Biochemist: The target is a thioesterase from Campylobacterales: MDLNALKHKLHTQIPLTKFMQIDVKNIEDNCLITTAPLKPNINDKLTGFAGSLSTLVTISAWSACYLNVIKLGFKEDCMIAVIKSDTAYRAPVTKELYCKTILPSKEQLQTLKRKLQEKKSASIRIKSQLLQDDKVCVDFEGIYVIKI

The starting minibinder is: SPQERYDDMVELMIEHAGDNAGDDDADYSEFPYKIVADLVFTKSDGRQVIQTFTFYIADEDTLRDILIHVAMLKKALQ

Structure prediction before any mutation:
């Protein structure tokens, strides 16, 4: 999986992500790591603008879906959309936006592969968190639908 | 056609609307502010699906960010 190709895809297809300077950093401990600098994403109180925080967690969960669809061998032109979400703003962000997204487990991937093969569509729950100095600033959970 | 693509998308949403409903173990009842956005999608055959996007907010500054964003979007669409 090529994270720089994913970053380019995001910036090209969703120009707001380029303005926000969203970066697809790496995968560690089965989590996708995405970041954005604070400066282009501030509010009038000089903290992370809530719209930018929501965008980062939502796009990061979308990216986790995409990476796993590609890993399972499905086409790059699949459709992936969030159809339900809960976003909890627990604390303001005062530094770089740093997001961790839990990648699907082996069991979740097996179920996803089977449903996509059999019915050409499936849904999956993805969790993202914005973190600052080990504090959870934003909790996100989204239900994403994938159609091939 | 645009209508067929829309209907196909709504059908997909209907098909998956109940998926994962019982998996949420997060407790957000302690948050002082809650915003719920319900989006109603109606197919050409009259069937509907509601998609719910919920925001739980701990502080007034974050709440103001969200309310300003909604107000600015509404004005831009006029």
């Amino acid at each position: 999986m090529d994270l720089n190709a994913l970053k380019h895809k995001l910036h090209t297809q969703i120009p707001l992500t380029k303005f926000m300077q969203i970066d697809v950093k790496n995968i560690e401990d089965n989590c996708l790591i995405t970041t954005a600098p604070l400066k282009p994403n501030i509010n009038d109180k000089l903290t992370g603008f809530a719209g930018s925080l929501s965008t980062l967690v939502t796009i990061s969960a979308w990216s986790a879906c995409y990476l796993n669809v590609i890993k399972l061998g499905f086409k790059e032109d699949c459709m992936i959309a969030v159809i339900k979400s809960d976003t909890a703003y627990r604390a303001p962000v005062t530094k770089e936006l740093y997001c961790k997204t839990i990648l699907p487990s082996k069991e979740q991937l097996q179920t996803l592969k089977r449903k996509l093969q059999e019915k050409k569509s499936a849904s999956i729950r993805i969790k993202s968190q914005l973190l600052q100095d080990d504090k959870v600033c934003v909790d996100f959970e989204g239900i994403y639908v994938i159609k091939i | 056609s645009p209508q067929e693509r829309y209907d196909d998308m709504v059908e997909l949403m209907i098909e998956h609307a109940g998926d994962n409903a019982g998996d949420d173990d997060a407790d957000y009842s302690e948050f002082p502010y809650k915003i719920v956005a319900d989006l109603v999608f109606t197919k050409s055959d009259g069937r509907q699906v509601i998609q719910t996007f919920t925001f739980y907010i701990a502080d007034e500054d974050t709440l103001r960010d969200i309310l300003i964003h909604v107000a600015m979007l509404k004005k831009a669409l006029q």

Where do they meet?

Structural biologist: The binder's second strand pairs with the target strand running through Ser85, Thr87 and Tyr89. Its first helix and the following loop cover target Ser123, Arg125 and Val145, while its second helix faces target Asn43 and Phe49. All structures and binding outcomes here are computed, not measured.

Biochemist: What do D24S and F53L do?

Structural biologist: Loop residue Asp24 sits near target Asp86 and Glu141; strand residue Phe53 lies against target Val82 through Ser85. The design comes out ahead in the prediction and becomes the incumbent. Ser24 hydrogen-bonds to target Glu141, while Leu53 only grazes target Ser85. Relief of charge repulsion may explain the gain, though neither change is isolated.

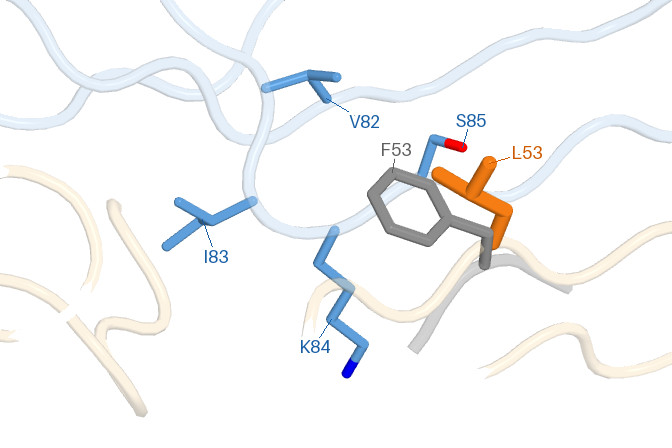
F53L beside target Val82 through Ser85, with the old side chain gray, the new one orange and target residues blue. Dashes in these pictures mark polar contacts in a single prediction; the text counts only contacts that most of the models share.

Biochemist: And S24H, F55I and D65W?

Structural biologist: Ser24 bonds to target Glu141, and strand residue Phe55 touches target Thr87 and Tyr89. Asp65, in the second helix, hydrogen-bonds to target Asn43 and the Ala50 backbone. Computed binding goes down, so the incumbent stays. All those hydrogen bonds vanish, a plausible cost, and Ile55 reaches only target Tyr89.

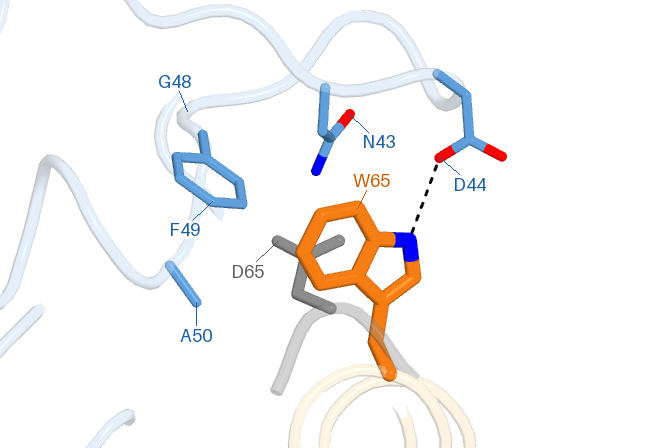
D65W near target Asn43, Phe49 and Ala50.

Biochemist: What about N20D, Y28R and E60P?

Structural biologist: In the loop, Asn20's backbone bonds to target Arg125, and Tyr28 rests on target Asp86 and Ala88. Helical Glu60 has no stable contact. The prediction is essentially unchanged, and nothing is kept. Arg28 forms salt bridges with target Asp86 and Asp139, perhaps offset by repulsion from target Arg90.

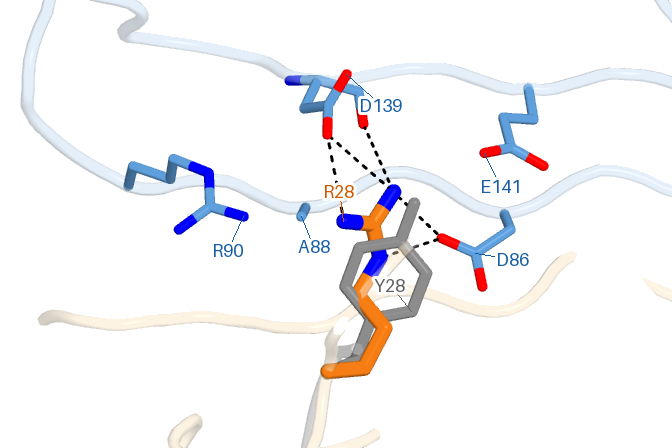
Y28R among target Asp86, Arg90 and Asp139.

Biochemist: How do D19S, Y28H and T52M fare?

Structural biologist: Loop residue Asp19 hydrogen-bonds to target Ser123, Tyr28 touches target Asp86 and Ala88, and Thr52 pairs through its backbone with target Ile83 and Ser85. The calculation favors this design, which becomes the incumbent. Ser19 and Met52 preserve those bonds, while His28 makes only light contact, so the contacts leave the gain unexplained.

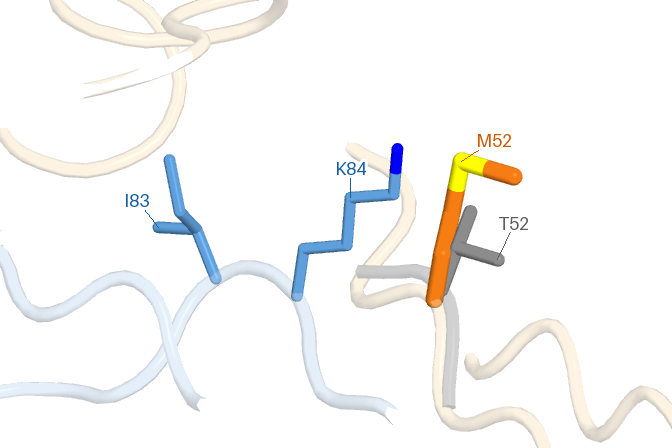
T52M beside target Ile83 and Lys84.

Biochemist: What happens with L12Y, Y56W and H69D?

Structural biologist: Leu12, in the first helix, nestles against target Met79 and Val145 through Lys147. Tyr56 pairs with the target strand and covers its Asp86 and Ala88; His69, in the second helix, meets target Gly51. Computed binding falls sharply, and the changes are dropped. No reliable bound arrangement emerges, so the cause cannot be located.

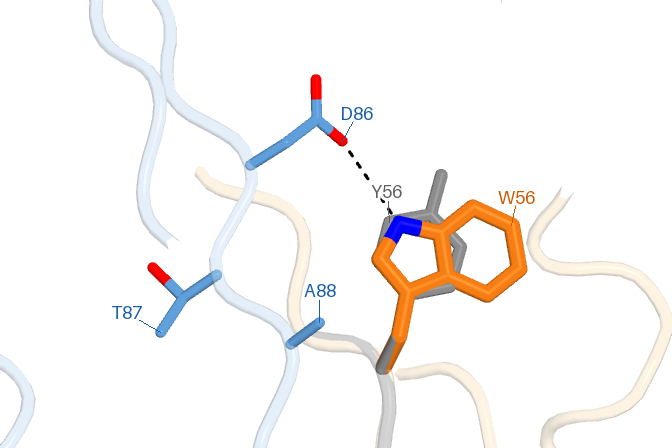
Y56W beside target Asp86, Thr87 and Ala88.

Biochemist: And A26D, L53F and D65I?

Structural biologist: Loop residue Ala26 brushes target Glu141, Leu53 grazes target Ser85, and Asp65 bonds to target Asn43 and Ala50. This design is strongly disfavored by the calculation. Phe53 regains some packing, but Asp26 puts negative charge beside target Glu141, Ile65 loses both hydrogen bonds, and binder Ala58 unpairs from target Tyr89. Those polar costs probably dominate.

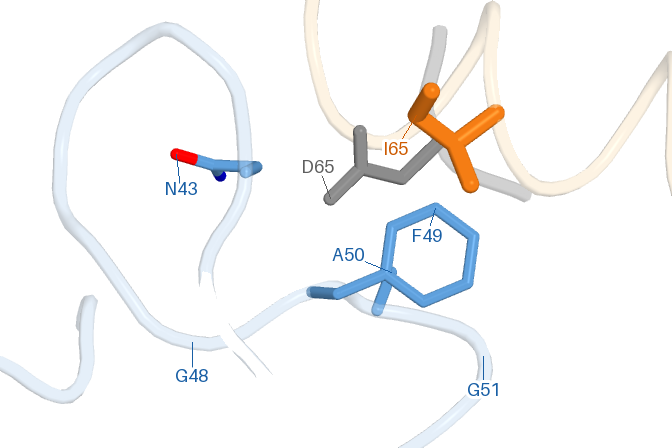
D65I near target Asn43, Phe49 and Ala50.

Biochemist: What about H28Y with I66V?

Structural biologist: His28 skims target Asp86, Ala88 and Arg90; helical Ile66 touches target Ala50 and Tyr89. Computed binding goes up, making this the incumbent. Tyr28 recovers its packing, Val66 retains target Tyr89, and binder Ile68 reaches target Phe49. The smaller valine may let the helix settle, though the restored tyrosine could also contribute.

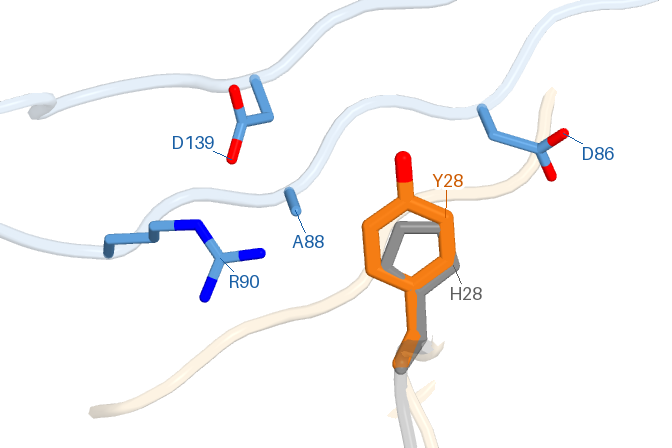
H28Y beside target Asp86, Ala88 and Arg90.

Biochemist: And M9Y with D65T?

Structural biologist: Met9, in the first helix, contacts target Met79 and Ala81; Asp65 holds its two hydrogen bonds. The pair comes out behind in the prediction. Tyr9 keeps only target Met79, and Thr65 only target Phe49, suggesting that a hydroxyl cannot replace this carboxylate.

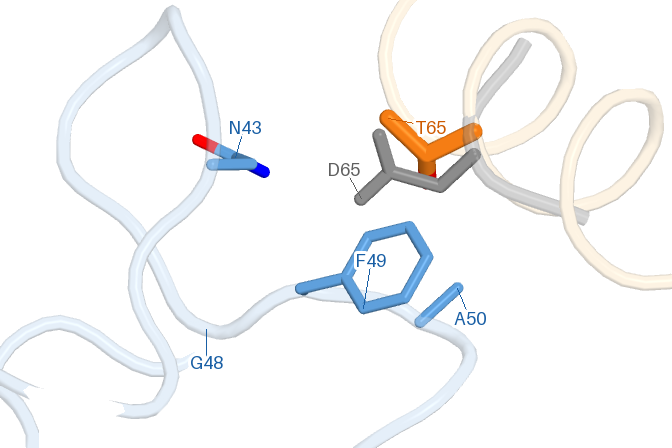
D65T near target Asn43, Phe49 and Ala50.

Biochemist: How about E15A, N20F and V66R?

Structural biologist: Helical Glu15 grazes target Ser121, Asn20's backbone bonds to target Arg125, and Val66 touches target Tyr89. The prediction puts this far behind. Phe20 trades its bond for packing, while neighboring Ala21 loses most of its contacts. Arg66 bonds to target Ser54 but brings charge into a nonpolar contact. Either disturbance could be costly.

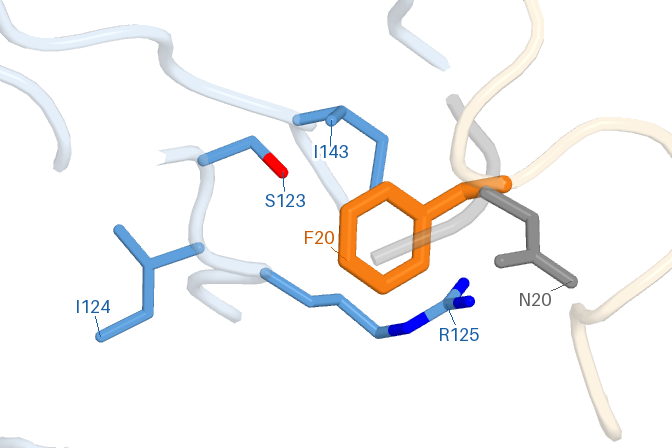
N20F beside target Ser123, Arg125 and Ile143.

Biochemist: What of N20D with M52T?

Structural biologist: Asn20 bonds to target Arg125, and Met52 to target Ile83 and Ser85. Computed binding holds level, and the incumbent stays. These bonds all survive, presumably because they use the binder's backbone.

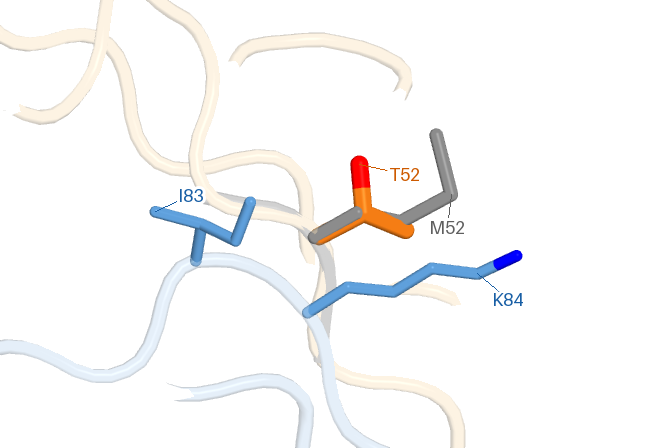
M52T beside target Ile83 and Lys84.

Biochemist: And A21Y with V66F?

Structural biologist: Loop residue Ala21 tucks against target Ser123 through Arg125 and Ile143; Val66 meets target Tyr89. The calculation heavily disfavors the pair. Tyr21 retains only target Ile143, binder Ser19 and Asn20 lose their hydrogen bonds, and Phe66 gains no partners. The rings are probably too bulky.

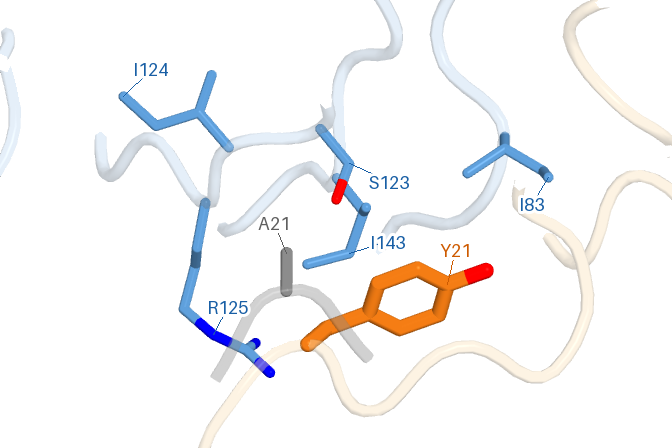
A21Y among target Ser123, Arg125 and Ile143.

Biochemist: What do L53Y, T54D and H69S do?

Structural biologist: Leu53 brushes target Ser85, Thr54 pairs with target Ser85 and Thr87, and His69 touches target Gly51. Computed binding drops steeply. Tyr53 adds packing and a bond to target Val82's backbone, but Asp54 sits near target Asp86, Ser69 makes little contact, and the first helix loses contacts with target Met79 and Ala81. Repulsion and helix displacement are plausible causes.

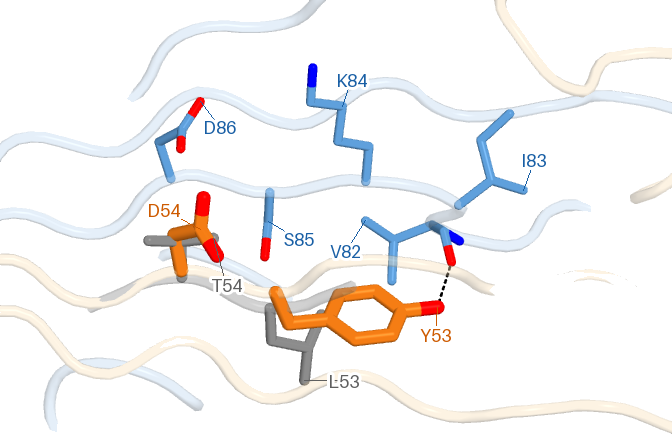
T54D and L53Y along target Val82 through Asp86.

Biochemist: How about H16F with N20D?

Structural biologist: His16, in the first helix, hydrogen-bonds to target Ser121 and touches target Ala122 and Val145; Asn20 bonds to target Arg125. The prediction is a tie, so neither is kept. Phe16 preserves the packing without the bond, and Asp20 adds a salt bridge to target Arg125, which loses binder Ala21 and Gly22. Gains and losses may cancel.

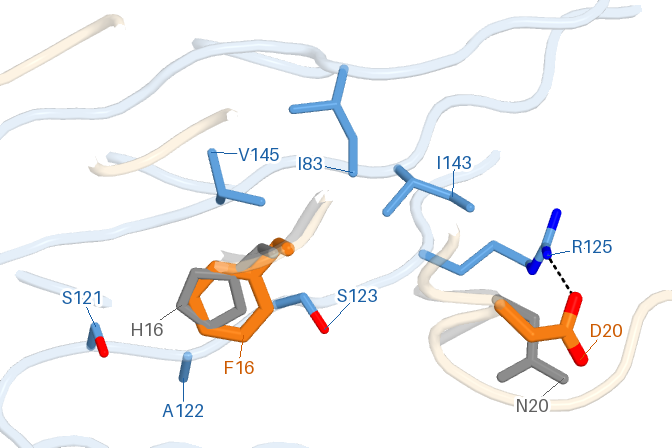
H16F and N20D near target Ser121, Arg125 and Val145.

Biochemist: And S24F with M52S?

Structural biologist: Ser24 bonds to target Glu141, and Met52 pairs with the target strand. Computed binding scarcely moves, leaving the incumbent in place. Ser52 keeps the pairing, and Phe24 spreads over the target sheet, including Lys84, Arg125 and Ile143. That packing may just repay the hydrogen bonds lost at binder positions 19, 20 and 24.

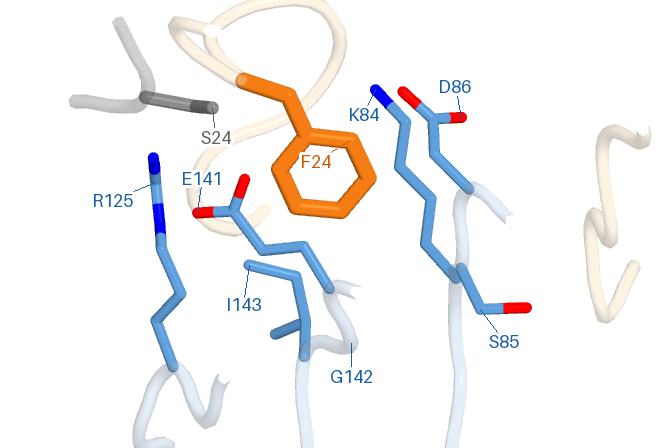
S24F among target Lys84, Arg125, Glu141 and Ile143.

Biochemist: What about N20D, M52T and H69F?

Structural biologist: Asn20 and Met52 make their backbone bonds, and His69 rests on target Gly51. The calculation has no clear preference, so the incumbent remains. Those bonds persist, and Phe69 touches target Gly51 and Ser54, suggesting another ring can serve here.

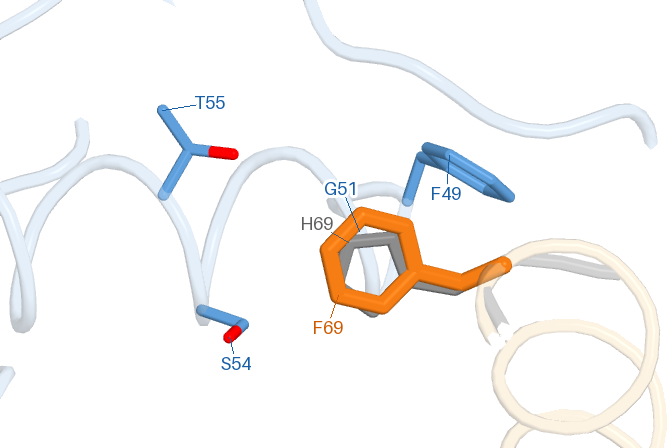
H69F near target Phe49, Gly51 and Ser54.

Biochemist: And S24N with H69S?

Structural biologist: Ser24 bonds to target Glu141, and His69 contacts target Gly51. This design comes out behind in the prediction. Asn24 switches to target Asp86 and Arg125, while binder Asn20 and Ala21 lose that arginine. Ser69 hardly reaches the target. Loop rearrangement or lost packing could be responsible.

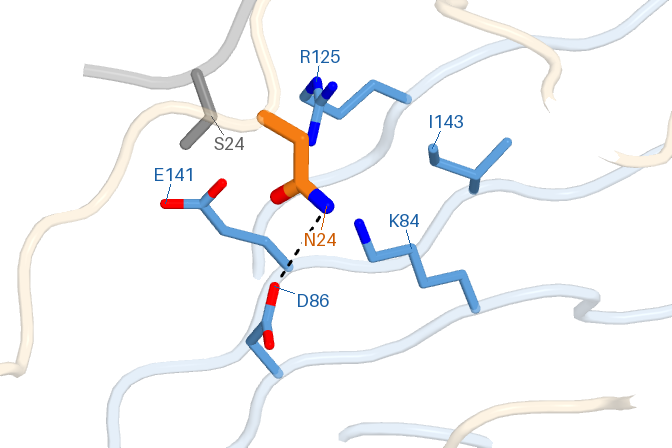
S24N among target Asp86, Arg125 and Glu141.

Biochemist: How do F31N and H69R fare?

Structural biologist: Loop residue Phe31 lies against target Ala88 and Arg90, and His69 against target Gly51. Computed binding goes far down. Arg69 keeps its contact, while Asn31 exchanges packing for a bond to target Tyr89's backbone. The first helix also loses target Ala81. One hydrogen bond probably cannot replace that much packing.

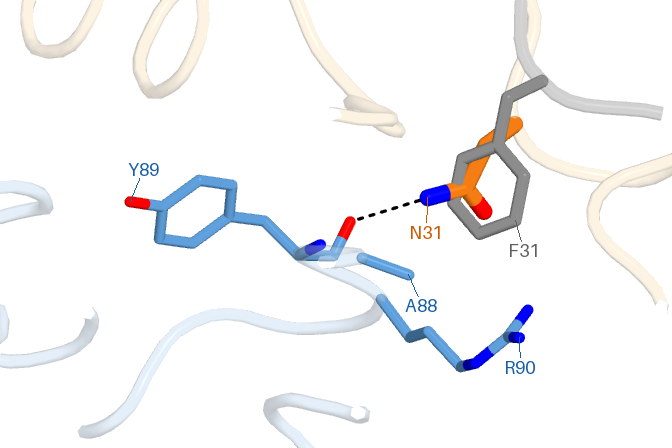
F31N beside target Ala88, Tyr89 and Arg90.

Biochemist: What happens with D8F, L12I and D65F?

Structural biologist: Asp8 and Leu12 share target Met79, Leu12 also covers target Val145 through Lys147, and Asp65 bonds to target Asn43 and Ala50. The design is disfavored by the calculation. Phe8 moves to target Lys147, Ile12 loses target Met79 and Ile146, and Phe65 packs without hydrogen bonding. Losses on both helices likely contribute.

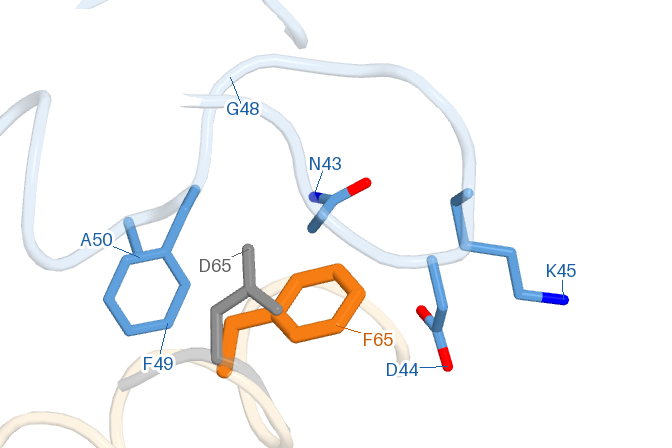
D65F near target Asn43, Asp44, Lys45 and Phe49.

Biochemist: Which design is best overall?

Structural biologist: The incumbent carrying D19S, D24S, T52M, F53L and I66V, which comes out far ahead of the start in the prediction: SPQERYDDMVELMIEHAGSNAGDSDADYSEFPYKIVADLVFTKSDGRQVIQMLTFYIADEDTLRDVLIHVAMLKKALQ

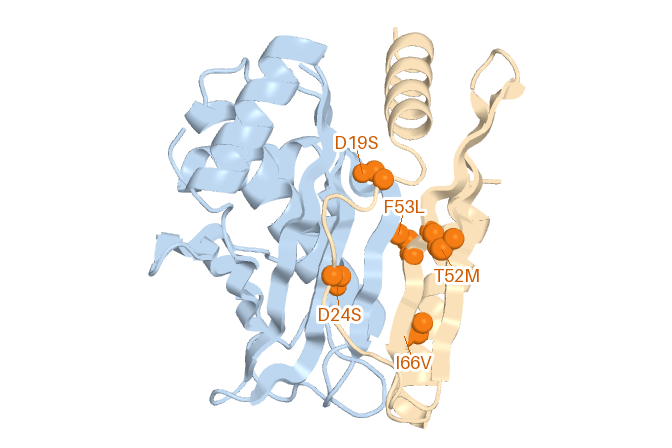
The final complex, with the target pale blue, the binder pale orange and side chains that differ from the start as orange spheres.

Biochemist: What does this target want from a binder?

Structural biologist: The predictions favor backbone pairing from binder positions 52, 54, 56 and 58 to target Ile83 through Tyr89, flanked by aromatic Tyr28, Phe31, Phe55 and Tyr56. On the binder's first helix, they favor nonpolar Met9, Leu12 and Met13. On the second, they favor hydrogen-bonding Asp65, a compact nonpolar residue at 66 and a ring at 69. The loop does well with tiny Ala21 and an uncharged residue such as serine at 24, while position 52 tolerates several side chains.

The predictions argue against acids near target Asp86 and Glu141, bulk at binder positions 21, 53 and 66, and replacing Asp65, since every design doing so falls behind. Because the changes come in groups, each single-position preference remains an inference.